# Reading a nanobody interface on a TetR family regulator

The starting design is a 115-residue nanobody (VHH) that the modelling cannot place reliably on its target, a TetR family transcriptional regulator from a Rhodospirillaceae bacterium. Every structure and binding outcome here is a computer prediction, and none is measured.

Target sequence: MSEKQRNKAESPNRKIILIDTTLSLAGELGWPSVTLQLIGKTANVPLSEVSAIFSSKWDILEAFRERTDLLLTAGKSANLSGQSAKDRLFDILMARIEIIEPWKAGIGSIARHAVAQPITGIRLFTSLNKSMECMIEHVNAKIQGPGKLIQSRGLTLIYLLVLRRWIGDHSSDLGPTMAELNERLISADQLISRICGWRKYQA

Starting nanobody: QVQLQESGGGLVQPGGSLRLSCAASGSTFSRYWFGWYRQPPGKQREWVATITVLGLTRYADSVKGRFAISRDNAKNTVYLQMNDLKPEDTAVYYCNARYPSSSSWGQGTQVTVSS

Backbone model:
Amino acid sequence: MSEKQRNKAESPNRKIILIDTTLSLAGELGWPSVTLQLIGKTANVPLSEVSAIFSSKWDILEAFRERTDLLLTAGKSANLSGQSAKDRLFDILMARIEIIEPWKAGIGSIARHAVAQPITGIRLFTSLNKSMECMIEHVNAKIQGPGKLIQSRGLTLIYLLVLRRWIGDHSSDLGPTMAELNERLISADQLISRICGWRKYQA
Amino acid sequence: QVQLQESGGGLVQPGGSLRLSCAASGSTFSRYWFGWYRQPPGKQREWVATITVLGLTRYADSVKGRFAISRDNAKNTVYLQMNDLKPEDTAVYYCNARYPSSSSWGQGTQVTVSS
């Protein structure tokens, strides 16, 4: 392939490499130590090209979130019949956790930084809320009634509690993480039933 | 409840290959996460590989690059392709299905790697 054709075709591959390098460095060195210069050096990408794609390491983390969501939704979810909305949410959120498993150490470092830095915590919550809206829509799990106004925020809080469990879950089958998600979704489903009366999740 | 039956085990020389199958029945196959586990002689059961509902895979470090897990939702079957087998891979191999906090296990199939 010519150099021009290769450069056009490689822009998505360069994003992938920069994202993966960023998460790996966060795990190895800690999130505060990660810089665009270090990412470029480690990925063998000139800093000028890194800066052309991403303005900051936070933009790279946002791209990681977007990539994760795209992987979950790209291969159309086939069979929603016969499953409750709670079960559909369980399935997609556990799949989301499996997608991010290779970067558990990096995500753990970012999470520790967010606990120490309230502005970072708000940024991550706001970003993850976009993902939870995407997950709810993808599996057709929007609720009816008064709880719908806060559904994505409530799911974001559940997901963050599950991520906290997951960061400490070193089991091979993620049993503790699955149990936490299942318990939280059951509790949320019961609360919605009490607020909405007999109405439940609608398709 | 899903019912699981493993097959494809046997005796193989070092460097050889085997393909294990896990046939599932009784419940909706496509909603389950599947894994392969193994129990070497005199040792505790250890994790080998996992495949999610979406087909994403993870492997134990000891088998990464040599083993491949896959699923065929049309045939309700999970596979474990085992290549470049070593004597330390000798074990009873178990199929596992999980959803959500419950799990089902097969009866196991023996894999023996010896010259």

Residues are numbered sequentially along each chain, without an antibody numbering scheme. Each trial makes one mutation in the template, meaning the best design so far.

## CDR3 and CDR1

Q: Trial 1 changes R to Y at position 98, in CDR3, where the arginine has no assignable contacts. Should the variant bind worse than the template?

A: Yes, it is predicted to bind worse. It also lacks a dependable pose, so contacts cannot explain the result.

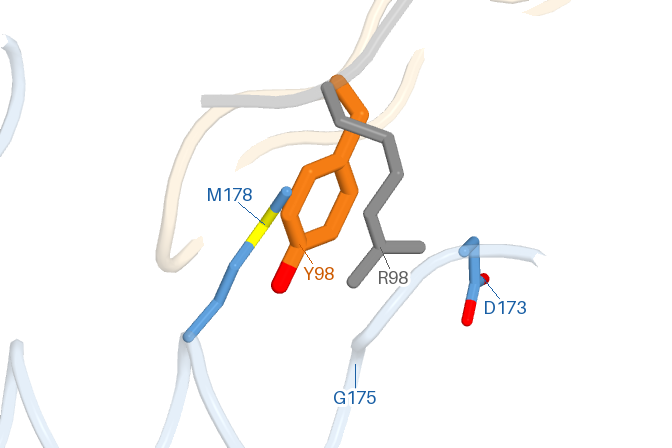
R to Y at position 98, with the old side chain in gray, the new one in orange, and target residues D173, G175 and M178 in blue. The close-ups each come from a single predicted structure, whose polar contacts are dashed; only those that persist from model to model count as bonds in the text.

Q: Trial 2 changes R to D at position 31, a CDR1 site whose partners are likewise undefined. Does this strengthen or weaken the complex?

A: It weakens the predicted complex, and R31 stays. The placement remains uncertain, leaving no structural explanation.

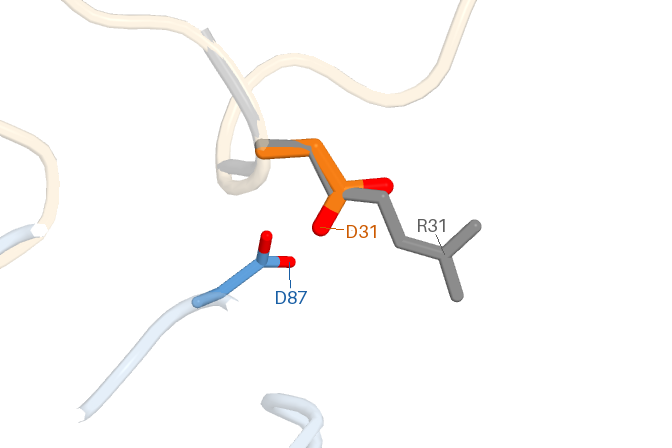
R to D at position 31 near target D87, with the old binder laid onto the new pose.

Q: Trial 3 changes P to K at position 100, replacing a CDR3 proline with no established contacts. What is the consequence for target engagement?

A: Much stronger engagement is predicted, and K100 enters the template. The nanobody now has a defined pose, with the lysine forming a salt bridge to target D87 and resting against F90 and N182. These gains apparently outweigh the nearby positive charge of target K86. Removing proline may also free the loop.

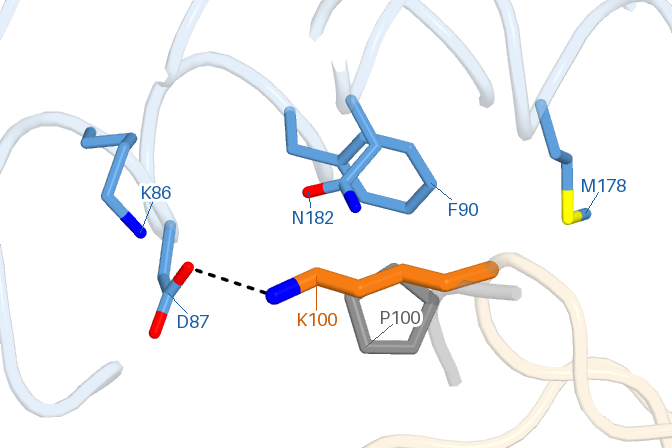
P to K at position 100, with target K86, D87, F90, M178 and N182.

## Side chains facing the target's helices

Q: Trial 4 changes R to Y at position 58, in CDR2. The arginine lies against target E98 and E101, forming a salt bridge with E98. How would the variant fare against the template?

A: It is expected to fare far worse. Tyrosine touches target E98, E101 and P102 and hydrogen-bonds to the E98 backbone, but the salt bridge is gone. A flexible, positive side chain probably suits this acidic area better than a neutral ring.

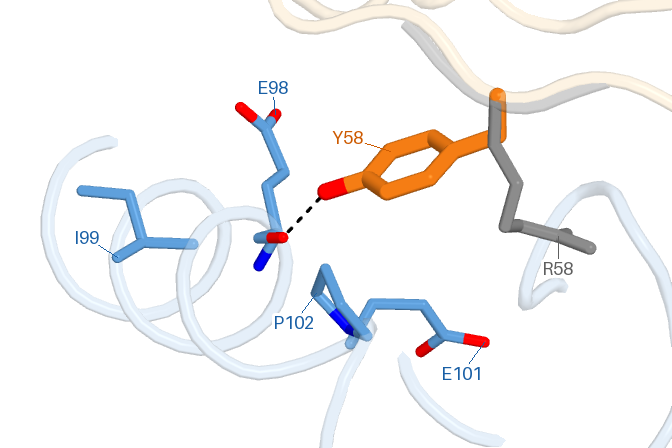
R to Y at position 58 near target E98, I99, E101 and P102, with the old binder laid onto the new pose.

Q: Trial 5 changes Y to P at position 99, where the CDR3 tyrosine leans on target F90. Should binding be worse than the template's?

A: Yes, predicted binding is far worse. The nanobody no longer settles into a reliable position, perhaps because proline constrains the backbone right beside its K100.

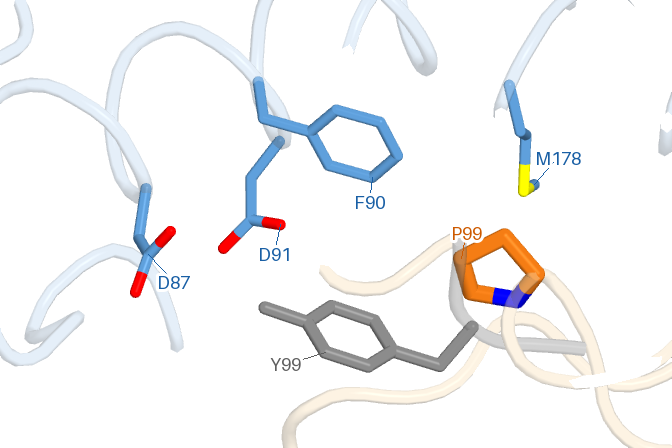
Y to P at position 99 near target D87, F90, D91 and M178, with the variant laid onto the earlier design's pose.

Q: Trial 6 changes W to Y at position 33, where the CDR1 tryptophan contacts target M94, E98 and M178. Does this strengthen or weaken the complex?

A: It greatly strengthens the modelled complex, and Y33 is carried forward. Tyrosine hydrogen-bonds to target E98 and sits against E98, D173 and M178. Binder T52 and the L54 backbone gain hydrogen bonds to target E98, and binder T50 gains one to the target's S172 backbone. Binder Y37, L56 and R58 each lose some packing. The smaller ring may let CDR2 settle into better hydrogen-bonding positions.

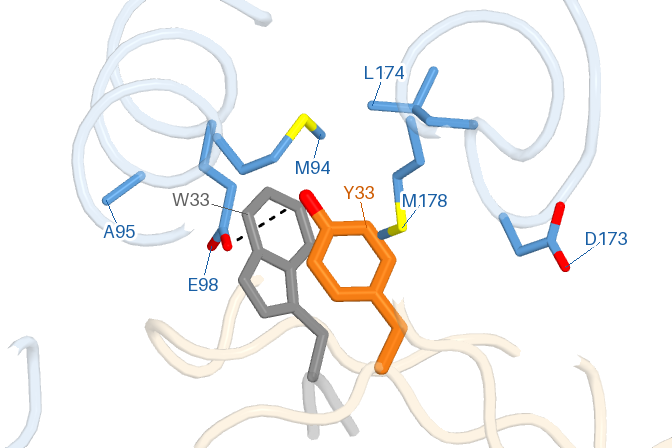
W to Y at position 33, with target M94, A95, E98, D173, L174 and M178.

Q: Trial 7 changes Y to E at position 99. The tyrosine now touches target F90 and hydrogen-bonds to D91. What happens to target engagement?

A: Much weaker engagement is predicted. Glutamate finds no lasting partner and the nanobody shifts. Its Y37 and T50 lose their hydrogen bonds to target S172, although its R58 gains a salt bridge with target E98. Repulsion from target D87 and D91 is a plausible cause.

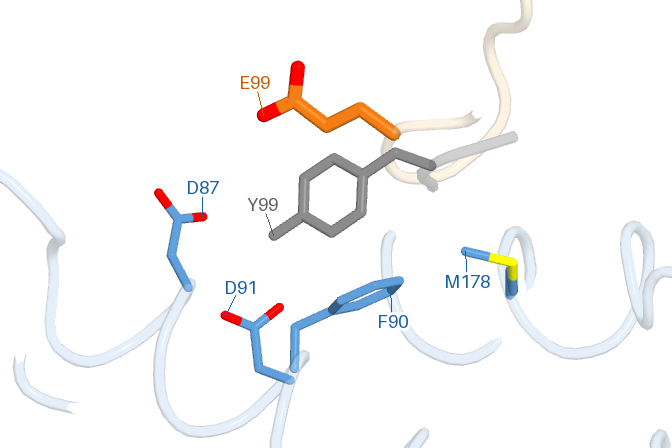
Y to E at position 99, with target D87, F90, D91 and M178.

## CDR2 around target E98

Q: Trial 8 changes L to H at position 54. The leucine nestles against target A95, E98 and I99, and its backbone hydrogen-bonds to E98. How would this variant compare with the template?

A: It would likely do far worse. Histidine keeps the backbone bond and adds another hydrogen bond to target E98, but loses I99. Nonpolar packing seems to matter more here than an extra polar contact.

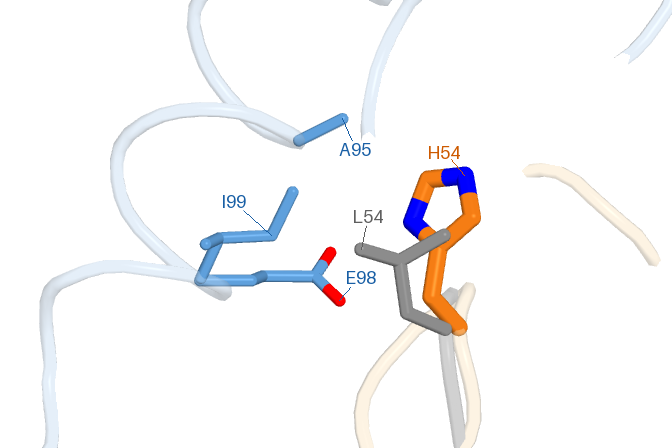
L to H at position 54, with target A95, E98 and I99.

Q: Trial 9 changes T to A at position 52, where threonine touches and hydrogen-bonds to target E98. Should the variant bind worse than the template?

A: No, it is predicted to bind better, and A52 joins the template. Alanine still touches target E98, which gains hydrogen bonds from the backbones of binder G55 and L56 while losing contact with binder Y33. L56 also reaches target E101. The small side chain probably leaves room for the loop backbone to close around the glutamate.

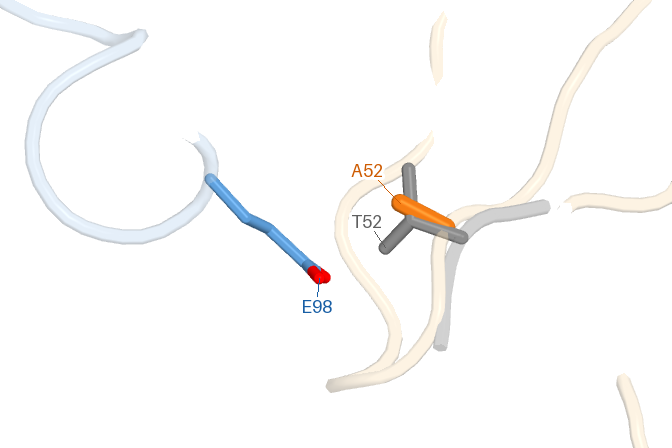
T to A at position 52, with target E98.

Q: Trial 10 changes L to I at position 56. The leucine contacts target E98 and E101, with a backbone hydrogen bond to E98. Does the mutation strengthen or weaken the complex?

A: It weakens the predicted complex. Isoleucine preserves both interactions with target E98 but no longer meets E101. Branching closer to the backbone may fit this surface less well.

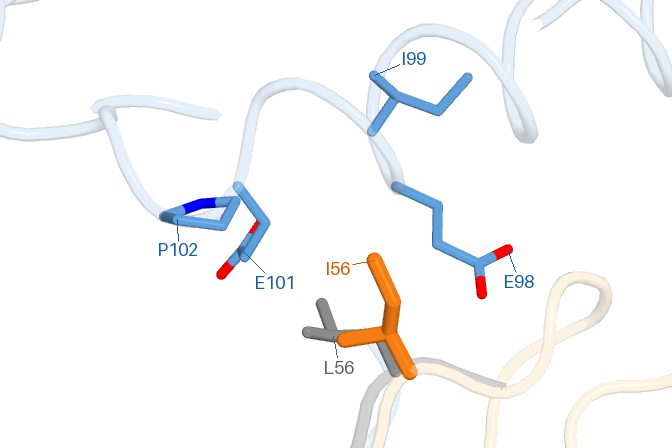
L to I at position 56, with target E98, I99, E101 and P102.

Q: Trial 11 changes L to E at position 56, replacing the same leucine beside target E98 and E101. What follows for target engagement?

A: Weaker engagement is expected, so L56 stays. Glutamate retains the backbone bond and touches both target residues, but brings a negative charge close to E98. Repulsion likely makes these contacts less favorable.

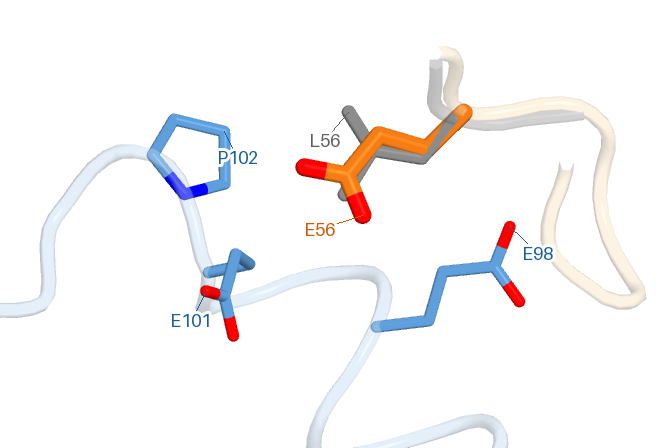
L to E at position 56, with target E98, E101 and P102.

Q: Trial 12 changes L to S at position 54, where leucine still meets target A95, E98 and I99. How would the binder fare relative to the template?

A: It is predicted to fare far worse. Serine hydrogen-bonds to target E98 through both side chain and backbone, but gives up A95 and I99. Binder Y33 regains its contacts with E98, while G55 and L56 lose their backbone bonds to it. Leucine's packing may therefore help hold the whole turn in place.

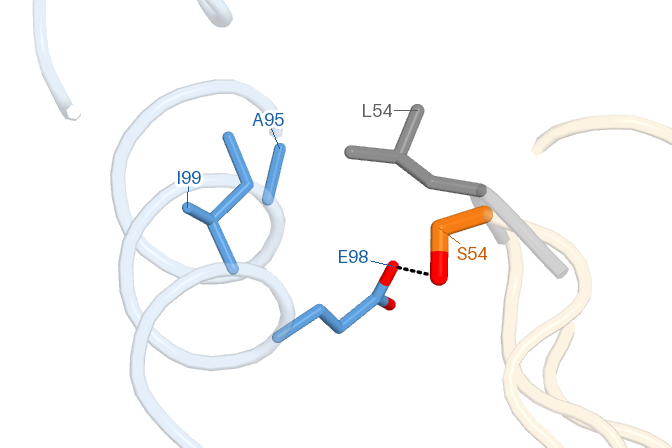
L to S at position 54, with target A95, E98 and I99.

Q: Trial 13 changes A to V at position 52, where alanine rests against target E98. Should this bind worse than the template?

A: Yes, computed binding is far worse. Valine still touches target E98, and binder Y33 recovers its hydrogen bond there, but the backbone bonds from binder G55 and L56 disappear. This resembles the arrangement with threonine, suggesting that a branched side chain crowds the turn. Valine also lacks threonine's compensating hydroxyl.

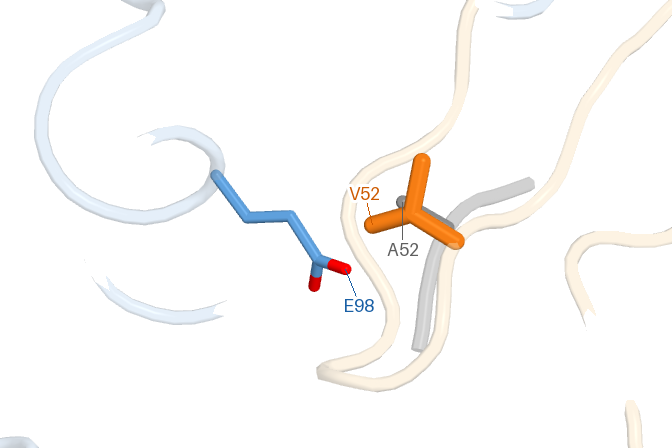
A to V at position 52, with target E98.

Q: Trial 14 changes L to N at position 54, again replacing the leucine against target A95, E98 and I99. Does this strengthen or weaken the complex?

A: It sharply weakens the modelled complex. Asparagine keeps its backbone bond and contact with target E98 but misses A95 and I99. Binder V53, G55 and L56 all lose their backbone bonds to E98, and a new salt bridge from binder R58 to target E101 seems not to compensate. Asparagine is close to leucine in size, which points to a need for nonpolar character.

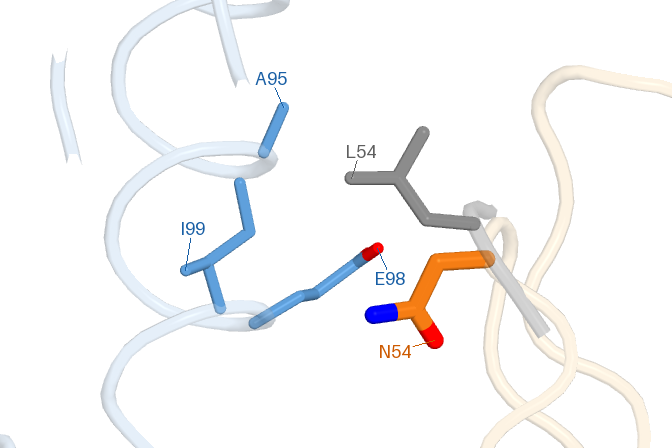
L to N at position 54, with target A95, E98 and I99.

## Contacts near target F90 and the S172 loop

Q: Trial 15 changes Y to L at position 99. The tyrosine lies against target F90 and D91 and hydrogen-bonds to D91. What is the effect on target engagement?

A: Little or no change is predicted, and the template keeps Y99. Leucine only grazes target F90 and M178, so the ring and its hydrogen bond appear dispensable. The losses with proline and glutamate more likely reflect backbone restriction and charge.

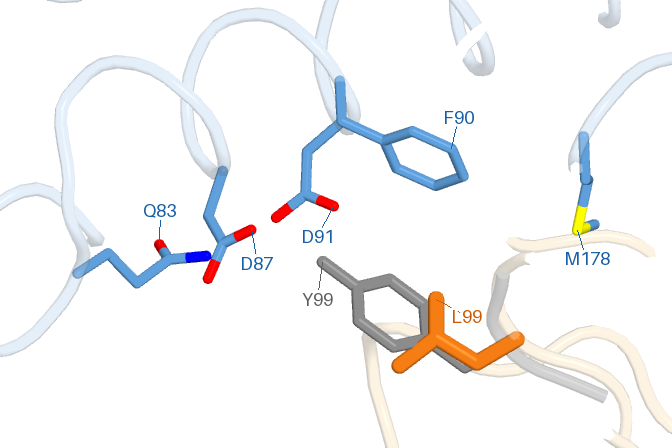
Y to L at position 99, with target Q83, D87, F90, D91 and M178.

Q: Trial 16 changes R to K at position 58. The arginine now touches target S172 and hydrogen-bonds to the backbones of S171 and S172. How would the variant fare against the template?

A: It would likely be on par, and R58 is retained. Lysine instead lies against target E101 and forms a salt bridge with it, apparently an even trade.

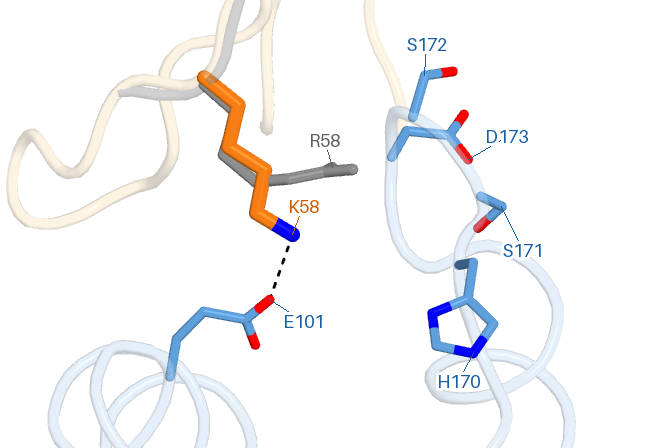
R to K at position 58, with target E101, H170, S171, S172 and D173.

## The whole interface

The best design carries P to K at position 100, W to Y at position 33 and T to A at position 52. It is predicted to bind far better than the starting nanobody, and its interface is modelled with confidence.

Final nanobody: QVQLQESGGGLVQPGGSLRLSCAASGSTFSRYYFGWYRQPPGKQREWVATIAVLGLTRYADSVKGRFAISRDNAKNTVYLQMNDLKPEDTAVYYCNARYKSSSSWGQGTQVTVSS

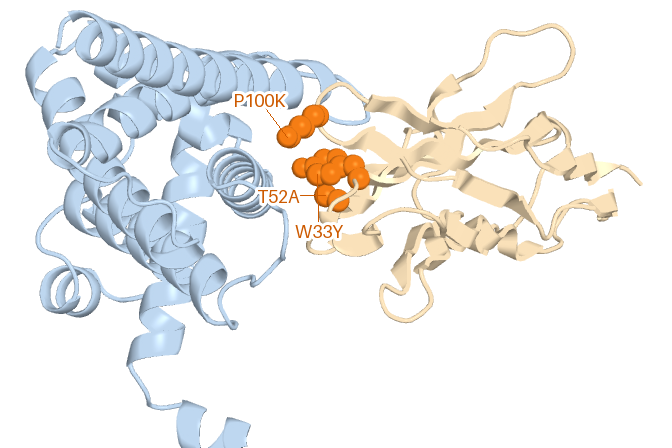
The whole final complex, with the target in pale blue, the binder in pale orange, and side chains that differ from the start as orange spheres.

The predictions favor a CDR2 turn that grips target E98 through the backbone of binder residues 53 to 56. That arrangement does best with a small alanine at position 52, leucine at 54 against target A95 and I99, and leucine at 56 reaching target E101. Branched residues at 52 and polar ones at 54 are disfavored, even when they offer a hydrogen bond of their own, as is isoleucine at 56.

They also favor positive side chains facing this acidic surface. Binder K100 pairs with target D87, binder R31 with target D91, and binder R98 with target D173. Position 58 accepts arginine or lysine, whereas tyrosine does poorly in the earlier template where it is tried.

At position 33, tyrosine is preferred to tryptophan and lies against target D173, L174 and M178. Binder Y37, W47 and T50 contact the neighboring target S172, although no trial tests them. Position 99 tolerates tyrosine or leucine beside target F90. The predictions argue against proline at 99 or 100, and against acidic side chains at 31, 56 and 99.